# Interface mutations in a minibinder designed against cytidine deaminase

The target was cytidine deaminase from Gammaproteobacteria.

Target sequence: MSANTTNNDINWQQLHKKAEQACEHAYAPYSHFKVGAALVSDDDQVFTGCNVENASYGLTVCAERNCIATAVGQGIRHIKALVVFTAQKQLTSPCGACRQVIAEFMQPNAHISLVNHLGESKKWRVSDLLPDAFTPQSLKNASYSSPSTAQEKGQS

Starting binder sequence: SSEEDLEEVVNMLIYMIYHHQGNIDQAVQFLREFIEENDDNEDLKLLMKIIQKRMKKKGLPPQLVEDLQYFYDMVKEALEARQ

All structures were computed, and every effect on binding was predicted from those models rather than measured.

## Binder helix 1 and target Phe33

The first candidate carried Glu8Tyr, Asn11Phe and His19Asp in helix 1 of the binder. Glu8 had packed against target Gln88 and Asn11 against target Ser31, while His19 touched target Cys95 and hydrogen-bonded to its backbone. The combination was predicted to be highly detrimental to binding and was dropped. Tyr8 added contacts with target Phe33 and the Gln90 backbone, and Phe11 moved to target His32. However, Asp19 lacked the hydrogen bond and binder Arg54 left His32, losses that may have outweighed the new aromatic packing.

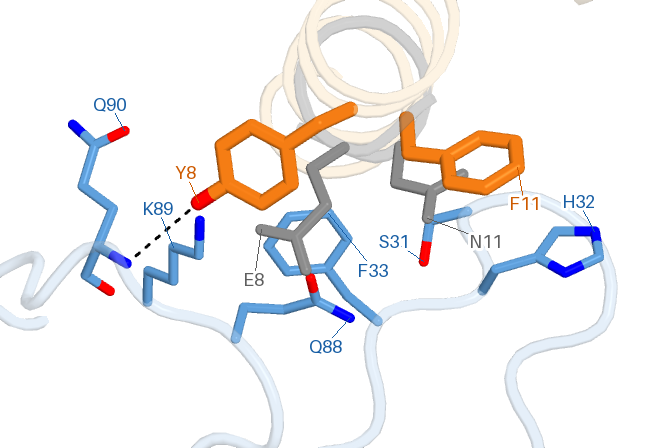
Glu8Tyr and Asn11Phe near target Ser31, His32, Phe33, Gln88 and Gln90, with old side chains in gray, new ones in orange and target residues in blue. In every panel, a dashed line is a polar contact in that particular model; some don't hold up in repeat predictions, and the text doesn't count them.

Candidate 2 combined Tyr15Ile with Phe30Asn. Tyr15 had rested on target Phe33 and Val35, whereas binder Phe30, in helix 2, had no stable contact with the target. Versus the starting design, this variant was expected to be a much weaker binder, and it was discarded. It could not be placed reliably on the target. Removing the Tyr15 ring may have emptied part of the interface, or the polar Asn30 may have disturbed the binder's own packing.

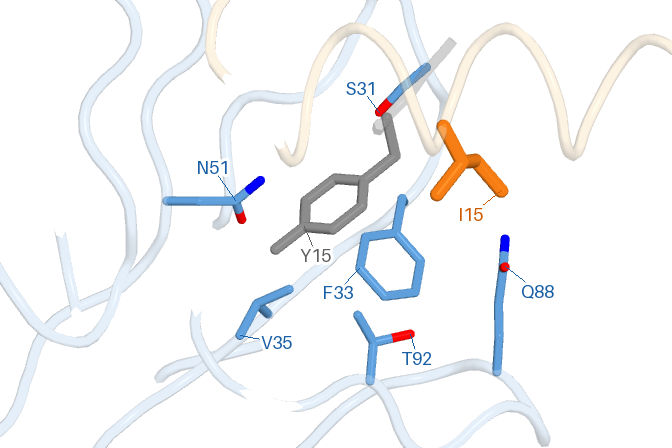
Tyr15Ile beside target Phe33, Val35 and Thr92.

Candidate 3 introduced Met12Thr and Pro61Val. Met12 had lain against target Phe33 and Gln90, and the loop residue Pro61 against target Tyr30 and Ala55. The predicted outcome was a large loss of binding, so the starting design was retained. Thr12 reached only Phe33, and Val61 met target Tyr57 instead of its former partners. The binder shifted, drawing its Tyr18 away from target Glu53 and Thr60. The long methionine and rigid proline may both have helped to set its orientation.

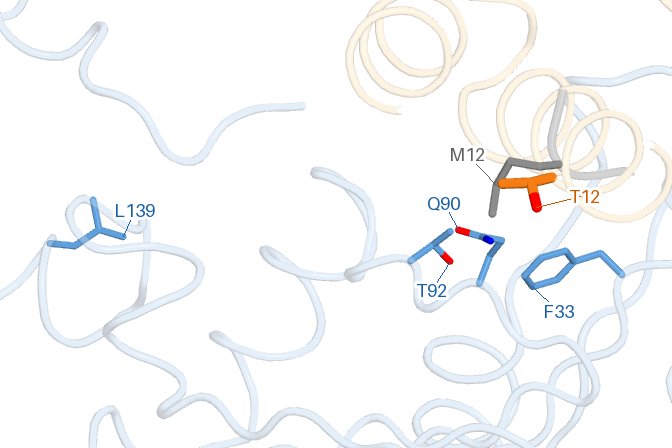
Met12Thr near target Phe33, Gln90 and Thr92.

## The surface around target Tyr30, His32 and Tyr57

Candidate 4 paired Ile14Ala with Tyr18Ile in helix 1. Ile14 had touched target Tyr30 and Ser31. Tyr18 had packed against target Tyr30, Glu53, Tyr57 and Thr60 and hydrogen-bonded to the Asn54 backbone. The pair was modelled as affinity-enhancing, and this became the best design so far. Ala14 kept Ser31, while Ile18 preserved the tyrosine's packing partners and added Ser31, without the hydrogen bond. Binder His19 left target Cys95, but the Glu8 backbone and Asn11 gained hydrogen bonds to target Gln88. Smaller side chains may have let the helix seat better, although neither mutation was tested alone.

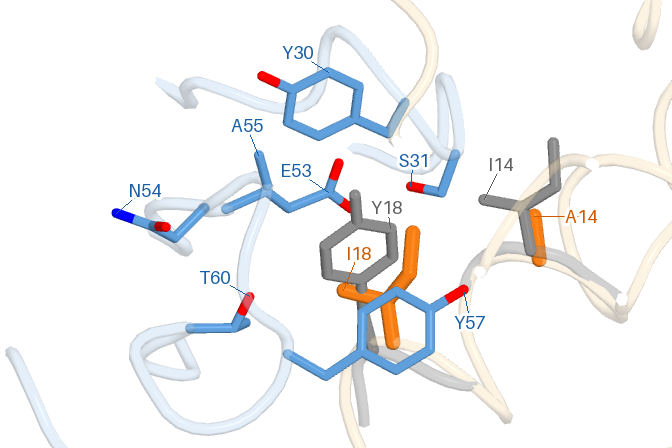
Tyr18Ile and Ile14Ala among target Tyr30, Ser31, Glu53, Tyr57 and Thr60.

Candidate 5 contained Ile17Gln and Leu64Ser. Ile17 had only grazed target Tyr57. Leu64, in helix 4, had packed against target Tyr30 and formed a backbone hydrogen bond to Tyr57. The resulting binder was expected to grip less firmly than the best design so far and was set aside. Neither new residue held a stable contact, suggesting that these tyrosine rings preferred nonpolar neighbors.

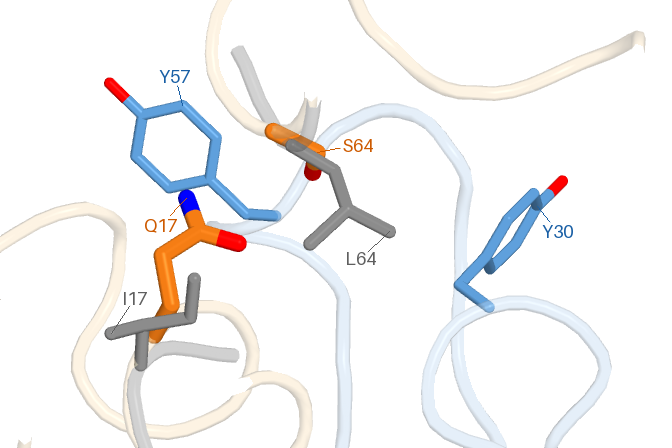
Leu64Ser and Ile17Gln beside target Tyr30 and Tyr57.

Candidate 6 carried Lys57Glu in a binder loop and Tyr70Met in helix 4. Neither original residue had consistently touched the target. The predicted effect was stronger binding, and both mutations were carried forward. Glu57 formed a hydrogen bond to target His32, while Met70 remained out of contact. A carboxylate can accept a hydrogen bond from histidine, which made Glu57 the more plausible contributor, though an indirect effect of Met70 could not be excluded.

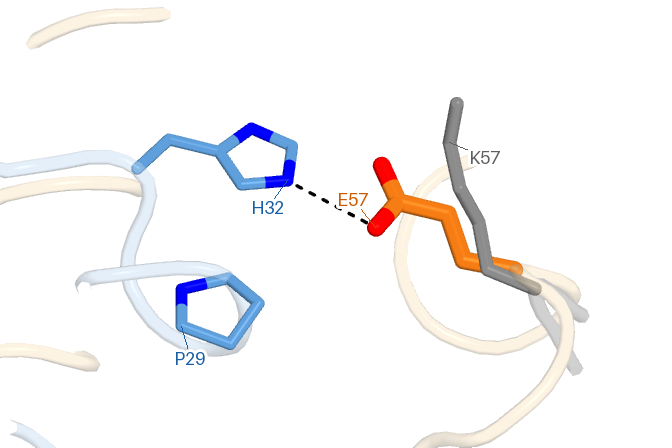
Lys57Glu near target Pro29 and His32.

## The middle of binder helix 1

Candidate 7 combined Tyr15Glu and Ile18Met. Tyr15 had covered target Phe33 and Val35, and Ile18 had contacted target Tyr30, Ser31, Glu53, Tyr57 and Thr60. These mutations were computed to be strongly detrimental and were not kept. Glu15 lost Val35, and Met18 lost Ser31 and Thr60. Binder His19 also gave up a hydrogen bond it had by then formed to target Asn51. A charged group probably suited the nonpolar patch poorly, and methionine may have fitted less snugly than branched isoleucine.

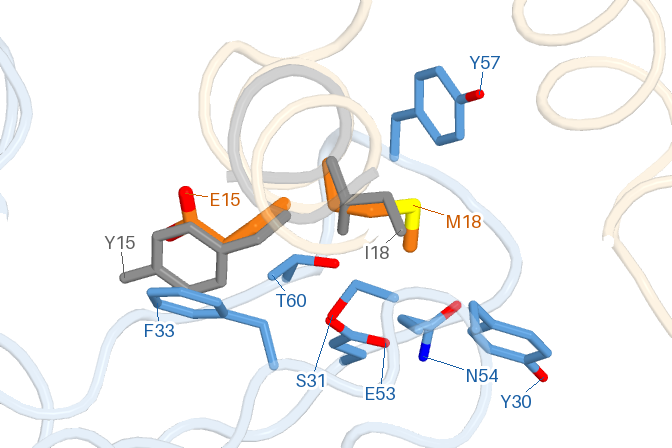
Ile18Met and Tyr15Glu with target Tyr30, Ser31, Phe33, Glu53, Tyr57 and Thr60.

Candidate 8 introduced Tyr15Asn, Gln21Lys and Leu64Val. Tyr15 had packed against target Phe33 and Val35, the loop residue Gln21 against target Gly58, and Leu64 against target Tyr30. Compared with the best design so far, this was predicted to be a far weaker binder, and it was abandoned. Lys21 still touched Gly58, but Asn15 missed Val35, Val64 packed against target Tyr57 instead of Tyr30, and binder His19 again lost target Asn51. The shorter side chains at 15 and 64 apparently lacked the necessary reach.

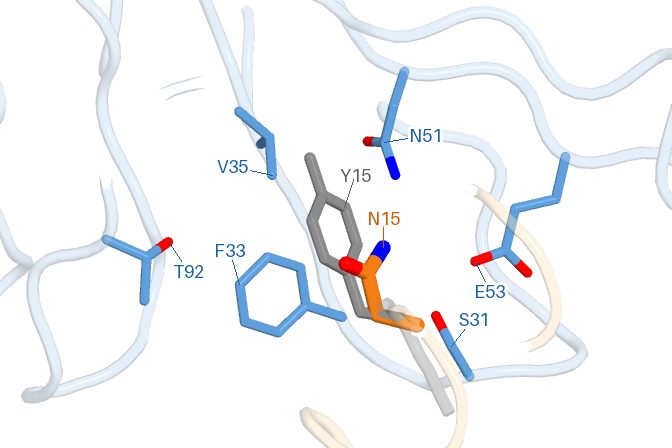
Tyr15Asn near target Phe33, Val35 and Asn51.

Candidate 9 paired Ile18Val with Glu57Met. Ile18 had spanned target Tyr30, Ser31, Glu53, Tyr57 and Thr60, and binder Glu57 had hydrogen-bonded to target His32. The modelled outcome was a loss of binding, and the pair was dropped. Val18, one carbon smaller, no longer reached Tyr30 or Ser31, and Met57 merely rested against His32. Binder Asp67 also lost its hydrogen bond to target Tyr57. Looser packing and missing hydrogen bonds could each have contributed.

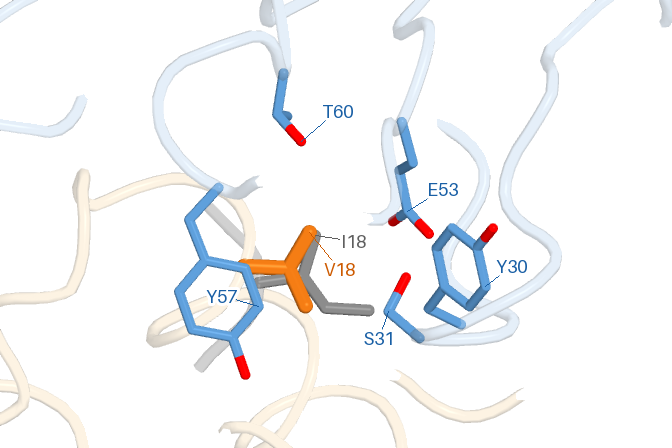
Ile18Val among target Tyr30, Ser31, Glu53, Tyr57 and Thr60.

## Binder helix 4 and the flanking contacts

Candidate 10 exchanged neighbors in helix 4 through Gln63Leu and Leu64Gln. Gln63 had packed against target Tyr57 and Leu64 against target Tyr30. The swap was predicted to reduce affinity sharply and was not retained. No dependable binding arrangement emerged, so the new contacts were unknown. As with Ser64, a polar residue may have been a poor substitute for leucine beside Tyr30.

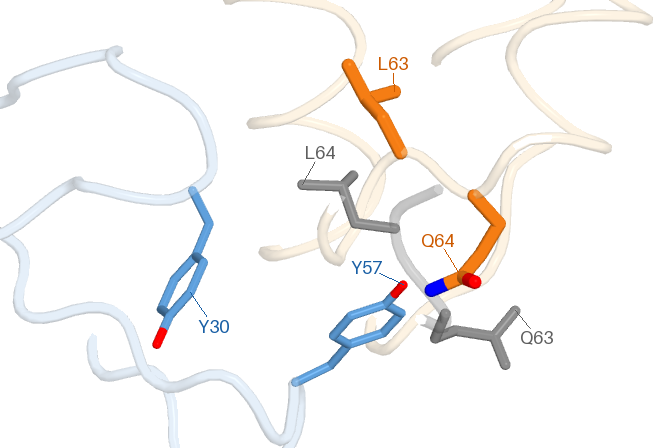
Leu64Gln and Gln63Leu beside target Tyr30 and Tyr57.

Candidate 11 carried Asn11Lys and Pro61Ala. Asn11 had touched target His32 and Phe33 and hydrogen-bonded to target Gln88, while Pro61 had contacted target Tyr30 and Ala55. This binder was expected to hold the target much less firmly and was discarded. Lys11 kept only His32 and Ala61 only Ala55, and the backbone of binder Glu8 lost its bond to Gln88. The interface thus appeared to loosen at both sites.

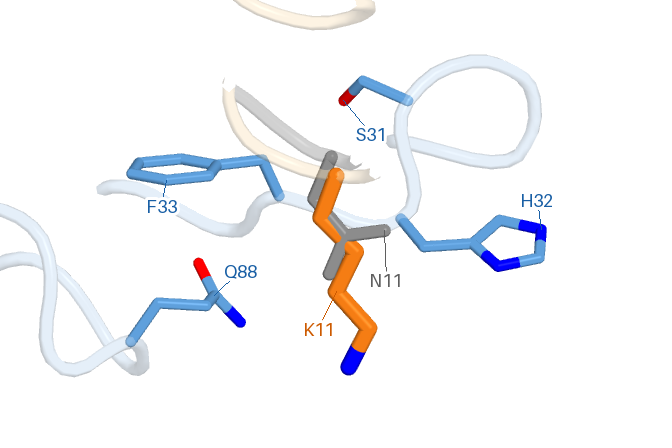
Asn11Lys near target His32, Phe33 and Gln88.

Candidate 12 combined Gln21Gly, Lys45Glu and Asp67Glu. Gln21 had touched target Gly58, Lys45 in helix 3 had no lasting target contact, and Asp67 in helix 4 had hydrogen-bonded to target Tyr57. Binding was predicted to become stronger, making this the best design so far. Gly21 only brushed Tyr57, Glu45 stayed out of contact, and Glu67 preserved the hydrogen bond. Binder Leu60 now packed against target Tyr30, but it had also done so in candidates 7 and 8, so the contacts did not fully explain the gain.

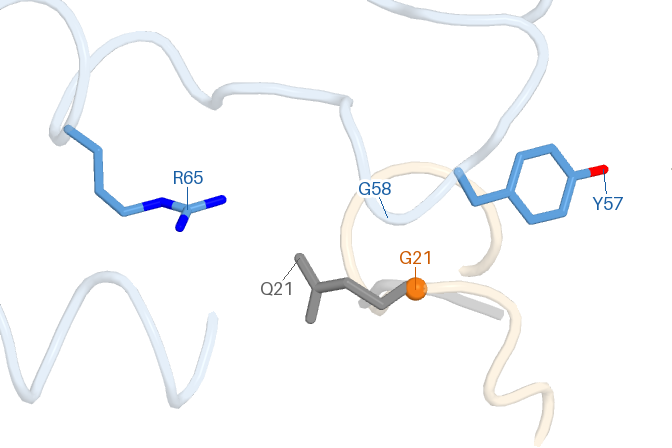
Gln21Gly near target Tyr57, Gly58 and Arg65.

Candidate 13 restored two starting residues with Glu57Lys and Glu67Asp and added Leu60Ala. Binder Glu57 and Glu67 had hydrogen-bonded to target His32 and Tyr57, respectively, and the loop residue Leu60 had touched target Tyr30. The set was computed to be detrimental and was not adopted. Asp67 kept its bond, but Lys57 only packed against His32 and Ala60 fell out of contact, making those two changes the likelier causes.

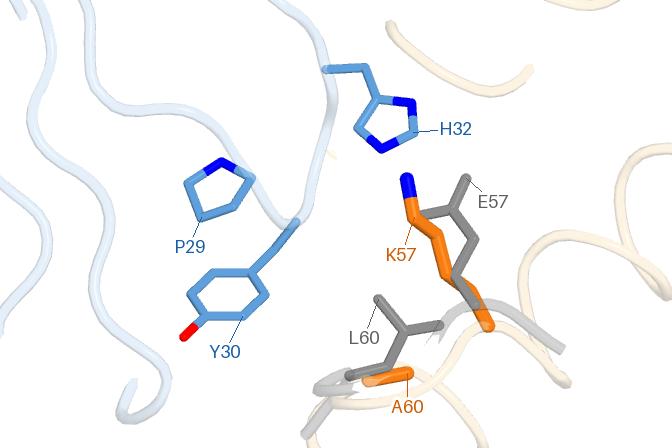
Glu57Lys and Leu60Ala near target Pro29, Tyr30 and His32.

## Target His32, Phe33 and Gln88

Candidate 14 contained Glu8Ala, Tyr15His and Gln63Asn. Glu8 had engaged target Gln88 and hydrogen-bonded to the Lys89 backbone, Tyr15 had contacted target Phe33 and Val35, and Gln63 had lain against target Tyr57. The variant was modelled as a weaker binder than the best design so far and was set aside. Ala8 retained Gln88 but not Lys89, His15 missed Val35, and Asn63 scarcely reached Tyr57. The decline was milder than with other replacements of Tyr15, perhaps because histidine kept an aromatic ring, although the accompanying mutations differed.

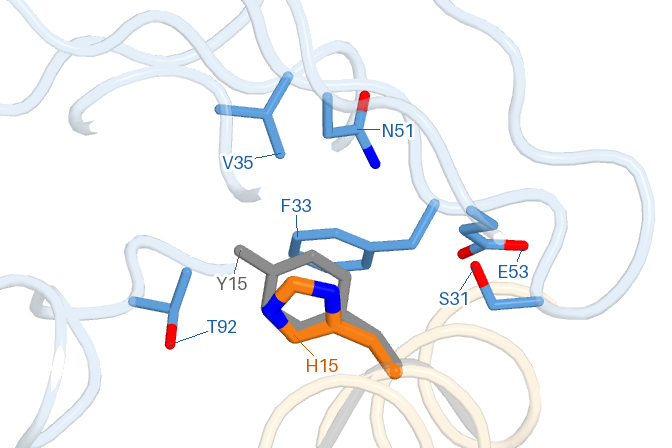
Tyr15His near target Phe33, Val35 and Thr92.

Candidate 15 introduced Asn11His, Ile17Tyr and Gly22Met. Asn11 had packed against target His32 and Phe33 and bonded to Gln88. Ile17 had rested on target Tyr57, which Gly22 touched only lightly. The predicted result was a large loss of binding, and the mutations were dropped. His11 kept the packing, but neither it nor the binder's Glu8 backbone bonded to Gln88. Tyr17 and Met22 both met Tyr57, while binder Gln63 left it and Leu60 left target Tyr30. The added bulk may have displaced these neighbors.

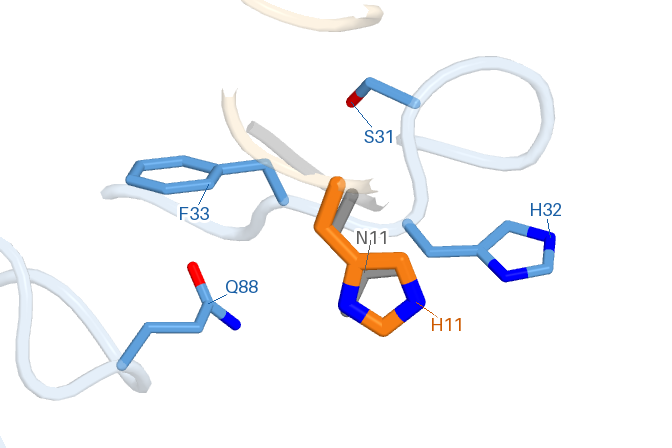
Asn11His beside target His32, Phe33 and Gln88.

Candidate 16 combined Asn11Leu, Arg54Thr and Glu57Leu. All three original residues had contacted target His32, Glu57 through a hydrogen bond. Asn11 had also bonded to target Gln88, and Arg54, in helix 3, to the target Ser31 backbone. The combination was modelled as strongly affinity-reducing and was not kept. Leu11 touched only His32, Leu57 hardly reached it, and Thr54 made no stable contact. The binder's Glu8 backbone again lost Gln88. The replacements probably could not make up for this network of hydrogen bonds.

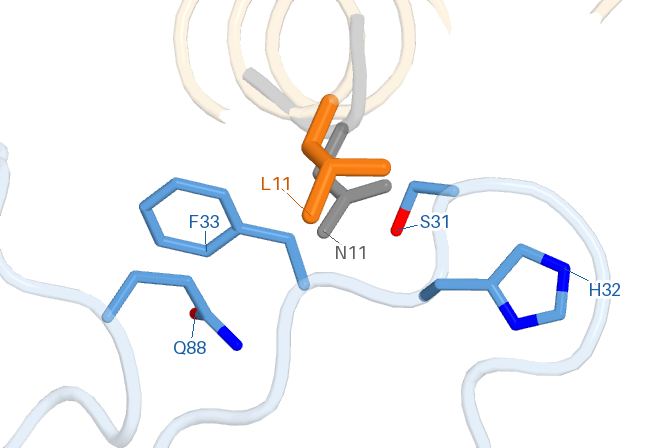
Asn11Leu near target Ser31, His32, Phe33 and Gln88.

## The final interface

Candidate 12 was the best design overall and was predicted to bind far more strongly than the starting design, with a confidently modelled interface. It carried Ile14Ala, Tyr18Ile, Gln21Gly, Lys45Glu, Lys57Glu, Asp67Glu and Tyr70Met.

Final binder sequence: SSEEDLEEVVNMLAYMIIHHGGNIDQAVQFLREFIEENDDNEDLELLMKIIQKRMKEKGLPPQLVEELQMFYDMVKEALEARQ

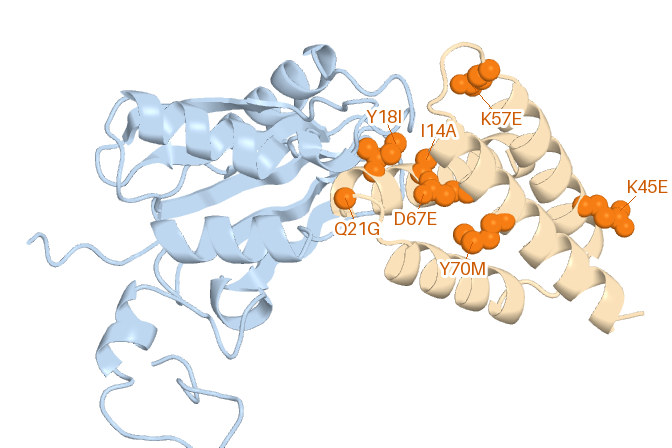
The final complex, with the target in pale blue, the binder in pale orange and side chains that differ from the start as orange spheres.

Because mutations were always made in groups, preferences at single positions remained inferences. In binder helix 1, the predictions favored a large aromatic residue at 15 to cover target Phe33 and Val35, with the long, nonpolar Met12 alongside. They favored branched Ile18, paired with small Ala14, for the surface formed by target Tyr30, Ser31, Glu53, Tyr57 and Thr60. Binder Leu60, Pro61 and Leu64 supplied further nonpolar packing against Tyr30.

Around this center, the predictions favored well-placed polar groups on the binder: Glu8 and Asn11 for target Gln88 and Lys89, His19 for target Asn51, Arg54 for the target Ser31 backbone, Glu57 for target His32, and an acid at 67 for target Tyr57. They argued against replacing Asn11 or Tyr15, putting valine or methionine at 18, removing Pro61, shortening Leu64 or making it polar, and trading the hydrogen bonds around target His32 and Gln88 for packing alone.